Nanobody substitutions at the interface with a DUF6894 protein

The target is a DUF6894 domain-containing protein from Hyphomicrobiales: MPRYFVDTDDGTTSVVDREGFEFADPGAARNAAIRALRDMAADSLPDGTSRTFRVAVRANARTLLYSATLIFEGHWEKGLPGAGN

The starting binder is a nanobody (VHH): QVQLVESGGSLVQPGGSLRLSCAASGRTSKLKVVGWFRQAPGKEREFVAAIFLSLDAANYADSAKGRFTLSRDNTKNTVYLQMNSLKPDDTAVYYCAAKVSFGTYYGEEDFDYWGQGTQVTVSS

Co-folded model of the target and the binder:
Amino acid sequence: MPRYFVDTDDGTTSVVDREGFEFADPGAARNAAIRALRDMAADSLPDGTSRTFRVAVRANARTLLYSATLIFEGHWEKGLPGAGN
Amino acid sequence: QVQLVESGGSLVQPGGSLRLSCAASGRTSKLKVVGWFRQAPGKEREFVAAIFLSLDAANYADSAKGRFTLSRDNTKNTVYLQMNSLKPDDTAVYYCAAKVSFGTYYGEEDFDYWGQGTQVTVSS
């Protein structure tokens, strides 16, 4: 089976995949990366702060096949906490 | 705070099969990687295999490729190591280990949690 490399960034920690994983095709690798993206967001979002999550699928060190970004932005409205002191 | 408990180690004959289990409990939602190491008498502990939970994908040491398969049961927080075509050289204490970071480094120092180990003995 072909080997693909899945990088992750949960907004505080970025991880480069140096060993890779075997997947049947690039679509299978993409689907796995999207699951990792979802799980990173589930781990982090309860604190309510703005956060950006990223994943990337590479065929090798230099070939990017797929990337995805999930952006959370939260704001208090009209003079509530976080609007200023 | 995660606890890992291995089970399934036993005595088997060469060519036999065995399935090890690693049950995780506690704050398991943070776990990203669950893996297996082994330590034979008089040897250093060595990497066997690891599964990346979100990817549902595994990497194997060369000595395990083609003979060992990782799988998991999400409903039980359990990872399985299916070991086929066992050889006397596979005799060791097998340890489950887990880490909270994504990473493809498989040194002992890269894993955050460790089980107590389960003995596998392959003898004629």

The site on the target combines a helical face (A32, R35, A36, D39, M40, D43), strand residues (R3, V6, T8, V15) and loop residues (V16 through F21, and F23). All structures and outcomes here are computed predictions, and real binding may differ. Numbering runs sequentially along each chain rather than by an antibody scheme. Every substitution is in the binder, and each variant is made from and compared with the template, the best design so far.

The first variant combines F52N and L55Y in CDR2 and is predicted to bind better than the starting design. The start has no reliable placement on the target, whereas binder N52 now rests against target F21 and binder Y55 lies among target V6, F21, F23, A32 and A36. A large aromatic ring plausibly suits this nonpolar patch, although neither substitution can take the credit alone. The variant becomes the template.

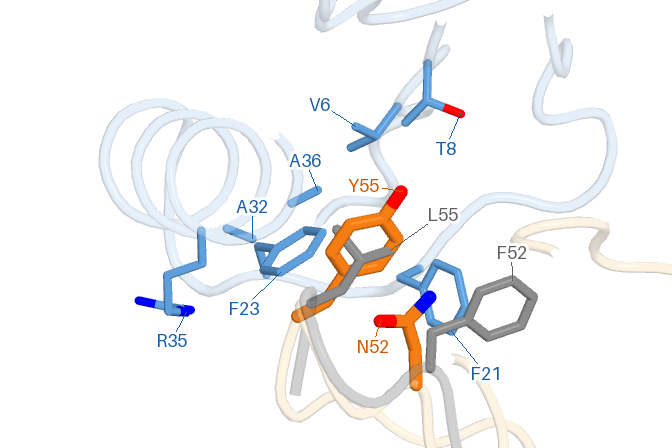
L55Y and F52N are shown with old side chains in gray, new ones in orange, and target residues, including V6, F21, F23, A32 and A36, in blue. Throughout, dashed lines are the polar contacts of just the one model drawn; the text counts only contacts that most of the models share.

T104I, in CDR3, brings a large predicted loss. Binder T104 lies against target E19 and F21 and hydrogen bonds to the E19 backbone. With isoleucine, the binder no longer docks convincingly. Both side chains are branched, but isoleucine is bulkier and has no hydroxyl, which suggests that this target loop needs a small polar partner. T104 stays.

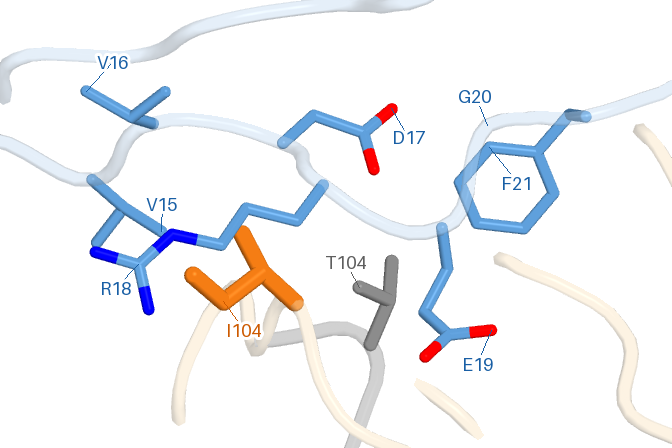
T104I is shown beside target residues V15 through F21.

F102L, also in CDR3, is predicted to be very damaging. The ring of binder F102 contacts target T8, A36 and M40, spanning strand and helix, and the leucine variant has no dependable binding mode. Leucine is hydrophobic too, so the reach or flat shape of the ring probably matters. The template keeps F102.

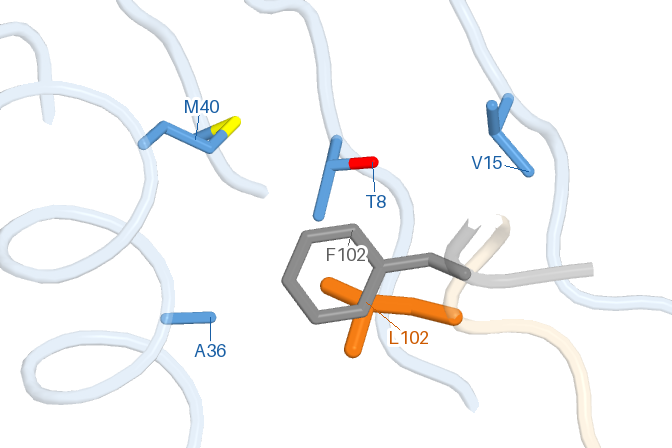
F102L appears with target T8, V15, A36 and M40.

Pairing V33D in CDR1 with D56E in CDR2 gives a large predicted gain. Binder D56 has no persistent partner, but E56, one methylene longer, lies along target R35 and forms a salt bridge with it. Binder position 33 makes no lasting target contact in either form. Meanwhile, binder Y55 loses target F23, and binder F102 loses target T8. The salt bridge is the most visible explanation, though V33D could contribute indirectly. Both substitutions are carried forward.

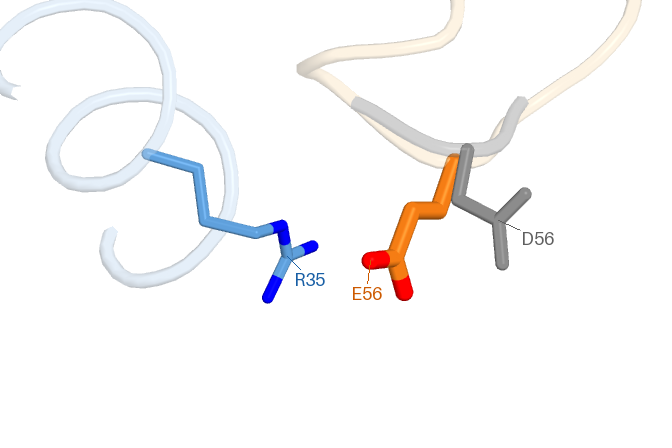
D56E is shown with target R35.

With S54D in CDR2 and G103M in CDR3, the nanobody is predicted to bind far worse. In the template, binder S54 sits against target A36, has a backbone hydrogen bond with target R35 and hydrogen bonds to target D39, while binder G103 only grazes target V15. The variant cannot be placed reliably. A carboxylate beside D39 could be repelled, and replacing glycine could restrict CDR3, but this pair does not separate those effects. Neither substitution is kept.

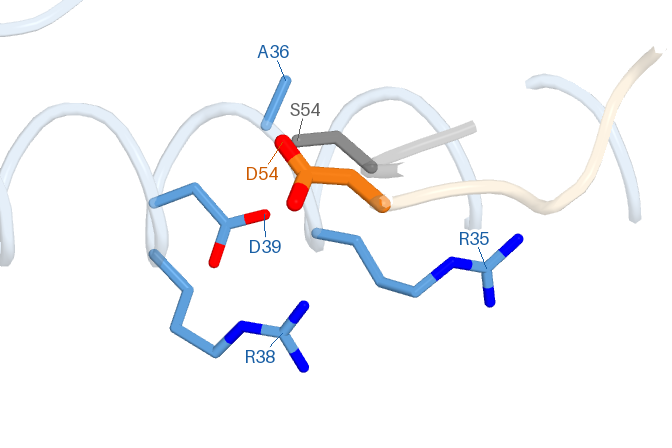
S54D is shown with target R35, A36, R38 and D39, with the variant laid onto the template's pose.

For S54D alone, the predicted effect is strongly negative. The serine's hold on the helix again gives way to an uncertain placement, so this substitution is enough to do the damage without G103M. Aspartate adds bulk and puts a negative charge where a hydroxyl faced target D39, and either could be responsible. The template is unchanged.

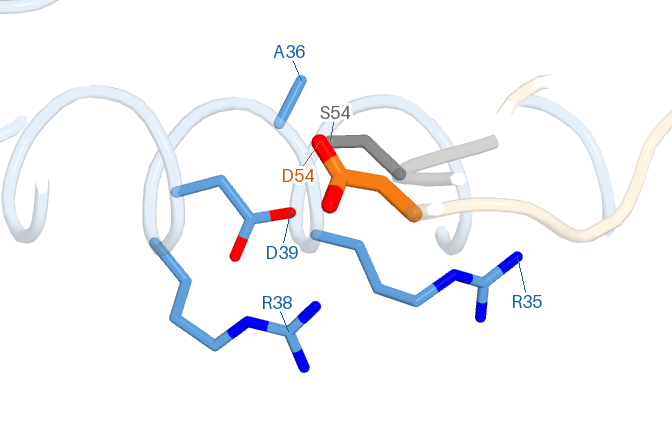
The single S54D variant is overlaid on the template's pose beside target R35, A36, R38 and D39.

S54L is expected to hurt badly and is dropped. Leucine carries no charge, yet it also leaves the binder without a credible docked position. Charge repulsion therefore cannot explain both replacements. Each is larger than serine and lacks its hydroxyl, so the likelier requirement is a small hydrogen bond donor that fits against target A36 and reaches target D39.

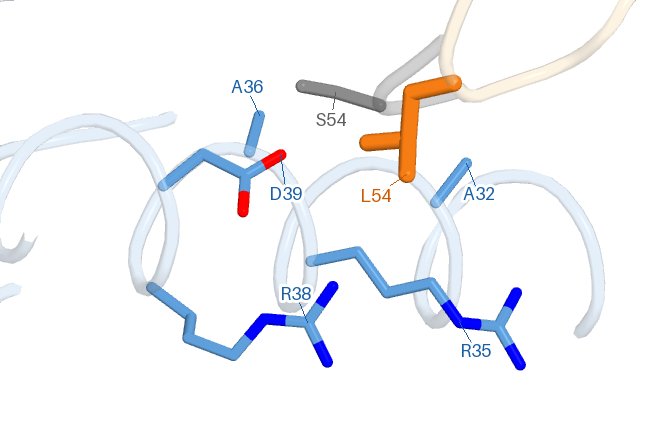
S54L appears with target A32, R35, A36, R38 and D39.

Y55L with E56D, which restores the starting residues at both positions, gives a predicted loss. Binder L55 keeps the tyrosine's contacts with target V6, F21 and A32 and the backbone hydrogen bond with target R35, but no longer reaches target A36. Binder D56 only brushes R35, and the salt bridge is gone. Both shorter side chains seem to fit less completely, though their shares of the loss are unknown. Y55 and E56 remain.

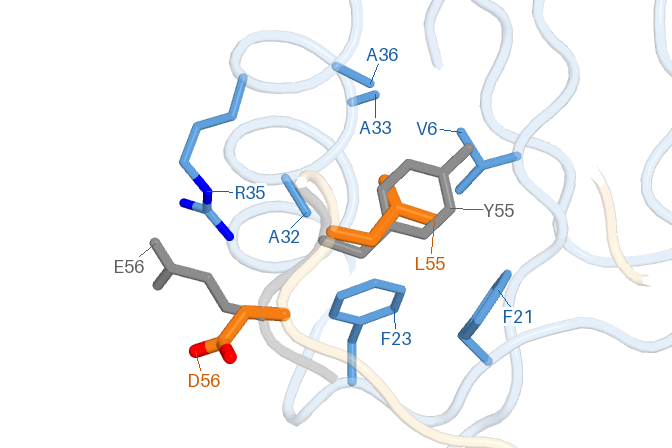
Y55L and E56D are shown with target residues including V6, F21, A32, R35 and A36.

Y105R in CDR3 is predicted to be tolerated, with essentially no change. Binder Y105 has only glancing contact with target V16 and R18, and the arginine puts its positive charge near R18. That pairing would ordinarily be unfavorable, but the position may be peripheral enough to absorb it. The template stays as it is.

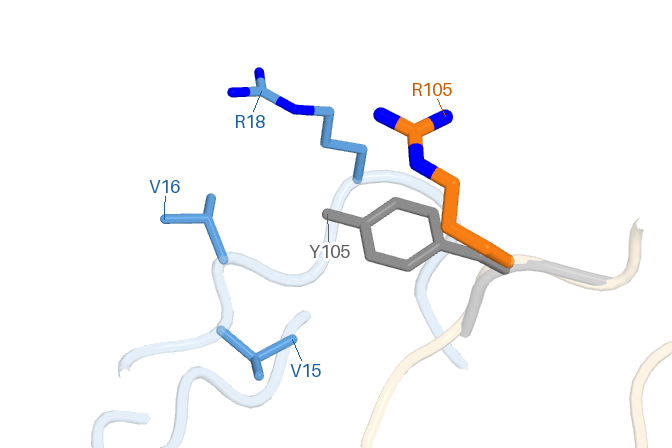
Y105R is shown near target V15, V16 and R18.

Combining K30N in CDR1 with N59Y in CDR2 is predicted to be highly damaging. Binder position 30 skims target D43 before and after. Binder N59 hydrogen bonds to target R3 and the backbone of target G20; tyrosine trades these for a bond to target E19 while staying against target F21. Binder K65 also comes close to the like-charged target R3. The altered contacts point toward position 59, but K30N is not ruled out, and both are discarded.

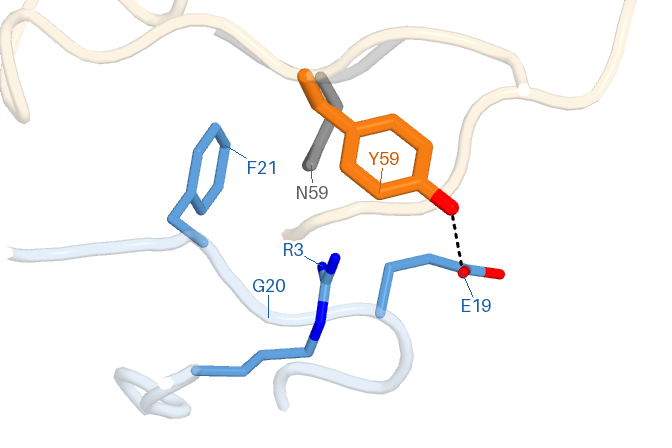
N59Y appears with target R3, E19, G20 and F21.

S101R in CDR3 is expected to help, and it joins the template. Neither serine nor arginine holds a stable contact with the target here. Elsewhere, binder Y55 regains target F23 and binder Y105 settles against target V15. The benefit may come indirectly through the shape of CDR3, but the contacts do not establish a cause.

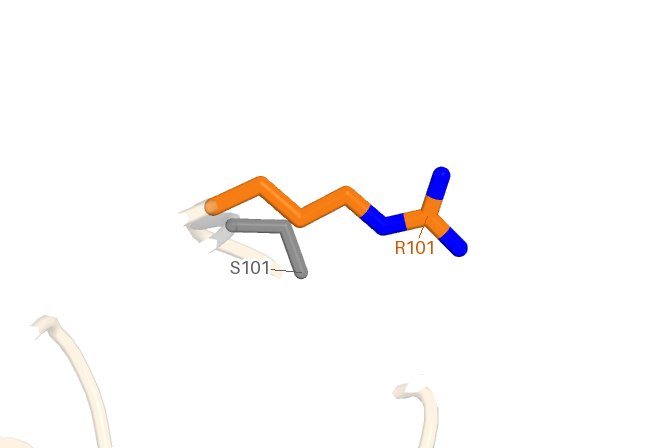
S101R is shown with no target residue close enough to draw.

Y55L together with E56G produces a large predicted loss. Binder L55 still touches target V6, F21 and A32, but gives up F23, A36 and the backbone hydrogen bond with R35. Glycine removes the side chain that paired with target R35. Binder N59 also loses its bond to target R3, although binder S54 gains close contact with target D39. The loss is larger than with Y55L and E56D, consistent with a role for the acid at position 56, though the templates differ. The variant is set aside.

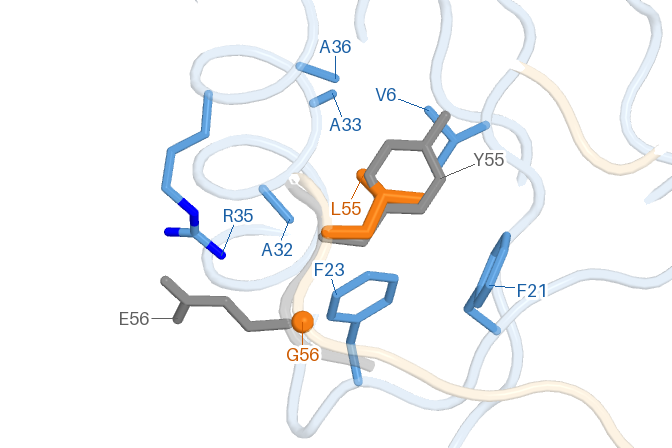
Y55L and E56G are shown with target residues including V6, F21, F23, A32, R35 and A36.

Y105D is predicted to be advantageous. Binder Y105 leans on target V15 in this template, whereas aspartate has no regular target partner, so the contacts do not explain the gain. An acid may suit the surroundings of target R18, but no salt bridge appears and arginine was tolerated here, which makes a simple charge argument weak. D105 is carried forward.

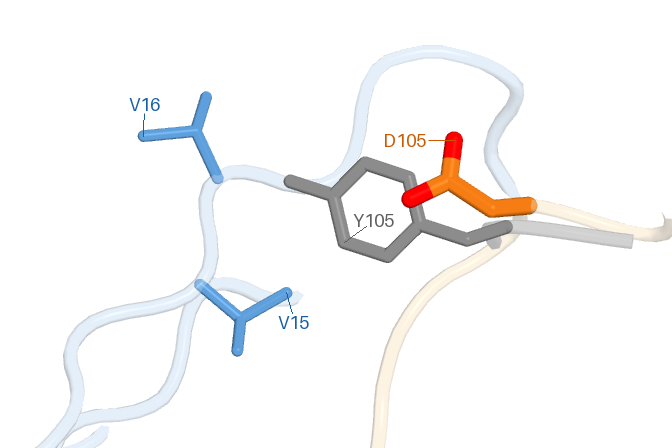
Y105D appears beside target V15 and V16.

For K99R in CDR3, the predicted effect is neutral. Neither basic side chain engages the target consistently. Binder T104 loses its hydrogen bonds to target D17 and the target E19 backbone and instead rests against D17, while binder Y55 loses target F23. These shifts have little apparent net effect, and the variant is not adopted.

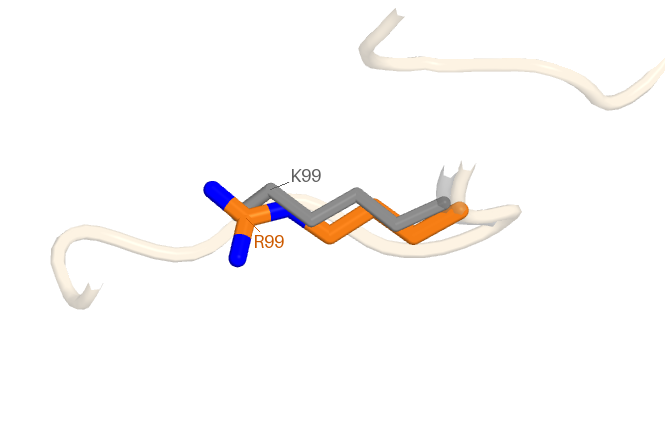
K99R is shown without target residues, as none lies close enough.

K99R, V100T and G107S together, all in CDR3, yield a predicted gain. None of these positions has a lasting target contact before or after. Binder T104, however, exchanges its earlier hydrogen bonds to target D17 and E19 for backbone-to-backbone bonds with target R18 and E19. Binder K30 comes to rest on target D43, and binder Y55 loses target F23. CDR3 may now align better with the target loop. K99R alone was neutral, which suggests a need for at least one of its companions without showing which. All three enter the template.

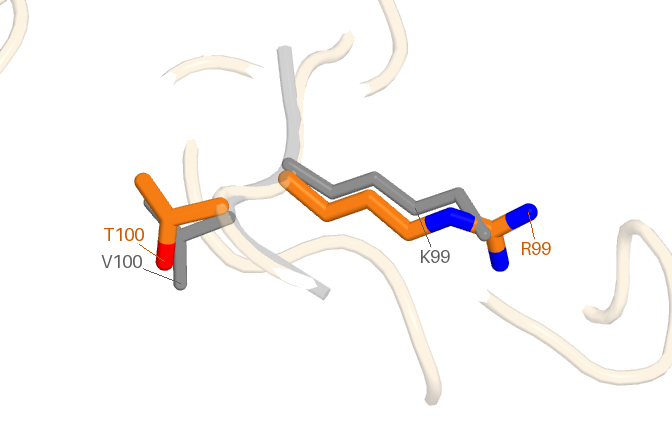
K99R and V100T are shown, with no target residue near enough to include.

A variant carrying S54D, A57M and A58V in CDR2 is predicted to bind much worse. In the template, binder S54 bonds to the target helix, binder A57 nestles against target F21 and F23, and binder A58 lightly touches F21. The variant has no trustworthy placement. S54D was very damaging by itself and could account for this, so little can be concluded about the alanine replacements. None is retained.

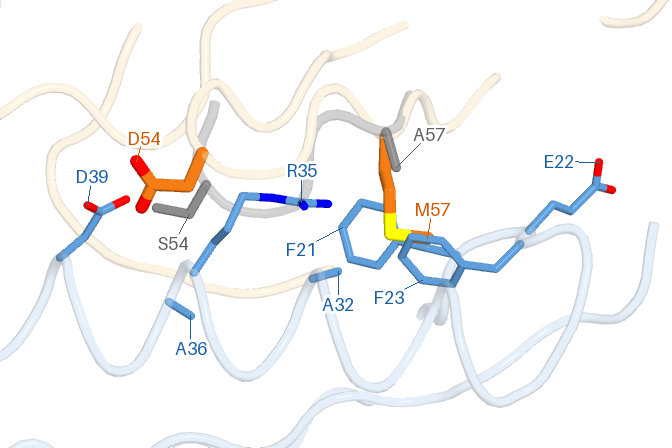
S54D and A57M are laid onto the template's pose, with target residues including F21, F23, R35, A36 and D39.

K30S in CDR1 leaves predicted binding about the same. Binder K30 lies against target D43, and serine hydrogen bonds to that residue instead. Binder D105 gains contact with target E19, while binder T104 loses its backbone pairing with E19. Position 30 appears to accept either way of meeting D43, and the template keeps lysine.

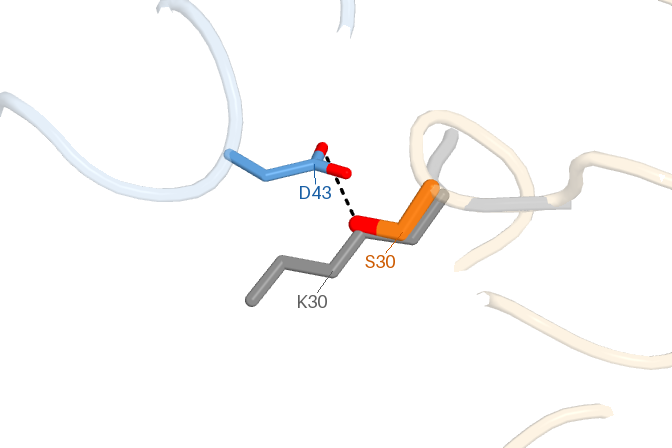
K30S is shown with target D43.

The predicted effect of Y55A is strongly negative. Binder Y55 covers target V6, F21, A32 and A36 and shares a backbone hydrogen bond with target R35. With alanine, no well-defined complex emerges. A methyl group probably leaves too much of this nonpolar patch unfilled, and Y55 is retained.

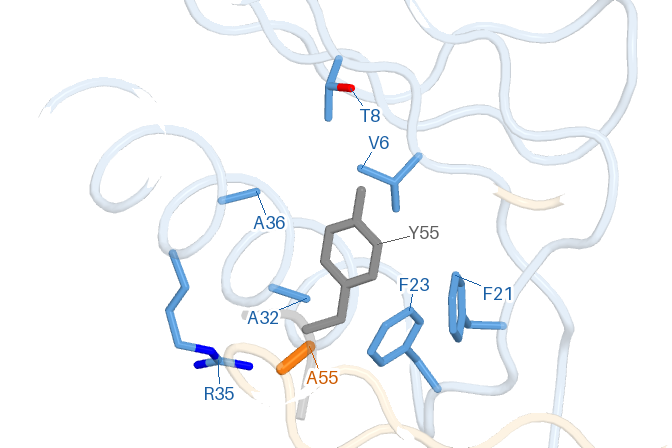
Y55A is overlaid on the template's pose among target V6, T8, F21, F23, A32, R35 and A36.

The best design overall carries V33D, F52N, L55Y, D56E, K99R, V100T, S101R, Y105D and G107S. It is predicted to bind far better than the start, and its interface is modelled with confidence.

Its sequence is: QVQLVESGGSLVQPGGSLRLSCAASGRTSKLKDVGWFRQAPGKEREFVAAINLSYEAANYADSAKGRFTLSRDNTKNTVYLQMNSLKPDDTAVYYCAARTRFGTDYSEEDFDYWGQGTQVTVSS

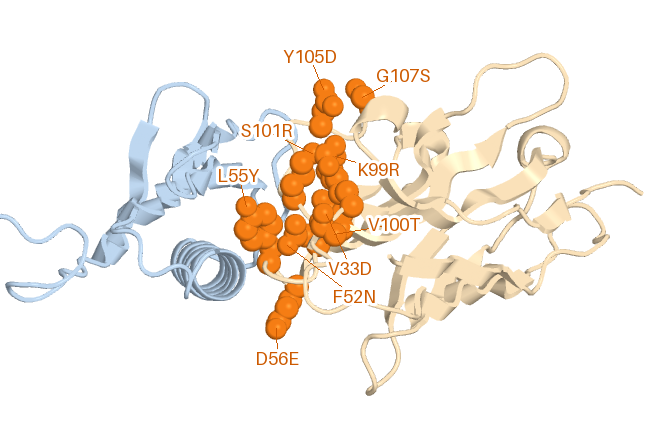
The whole final complex is shown with the target in pale blue, the binder in pale orange and side chains that differ from the start as orange spheres.

Against this target, the predictions favor a CDR2 that fits closely between the helix and the loop around target F21. That means a small hydroxyl at binder position 54 for target D39, a large aromatic at 55 for target V6, F21, A32 and A36, and probably an acid at 56 long enough to reach target R35. Binder N52, A57 and N59 gather around F21, with N59 also bonding to target R3 and G20. In CDR3, the predictions favor an aromatic ring at 102 against target T8, A36 and M40, and threonine at 104 along the backbone of target V16, R18 and E19. Binder Y106 meets target E19, and binder K32 forms a salt bridge with target D43, though neither is tested by substitution.

The changes predicted to be most harmful are a larger or acidic residue at binder position 54, alanine at 55, leucine at 102 and isoleucine at 104. Shortening 55 and 56 together, or pairing N59Y with K30N, is also disfavored. Binder position 30 accepts lysine or serine, and CDR3 positions with little direct contact, such as 101 and 105, offer room for predicted gains while the main contact residues stay in place.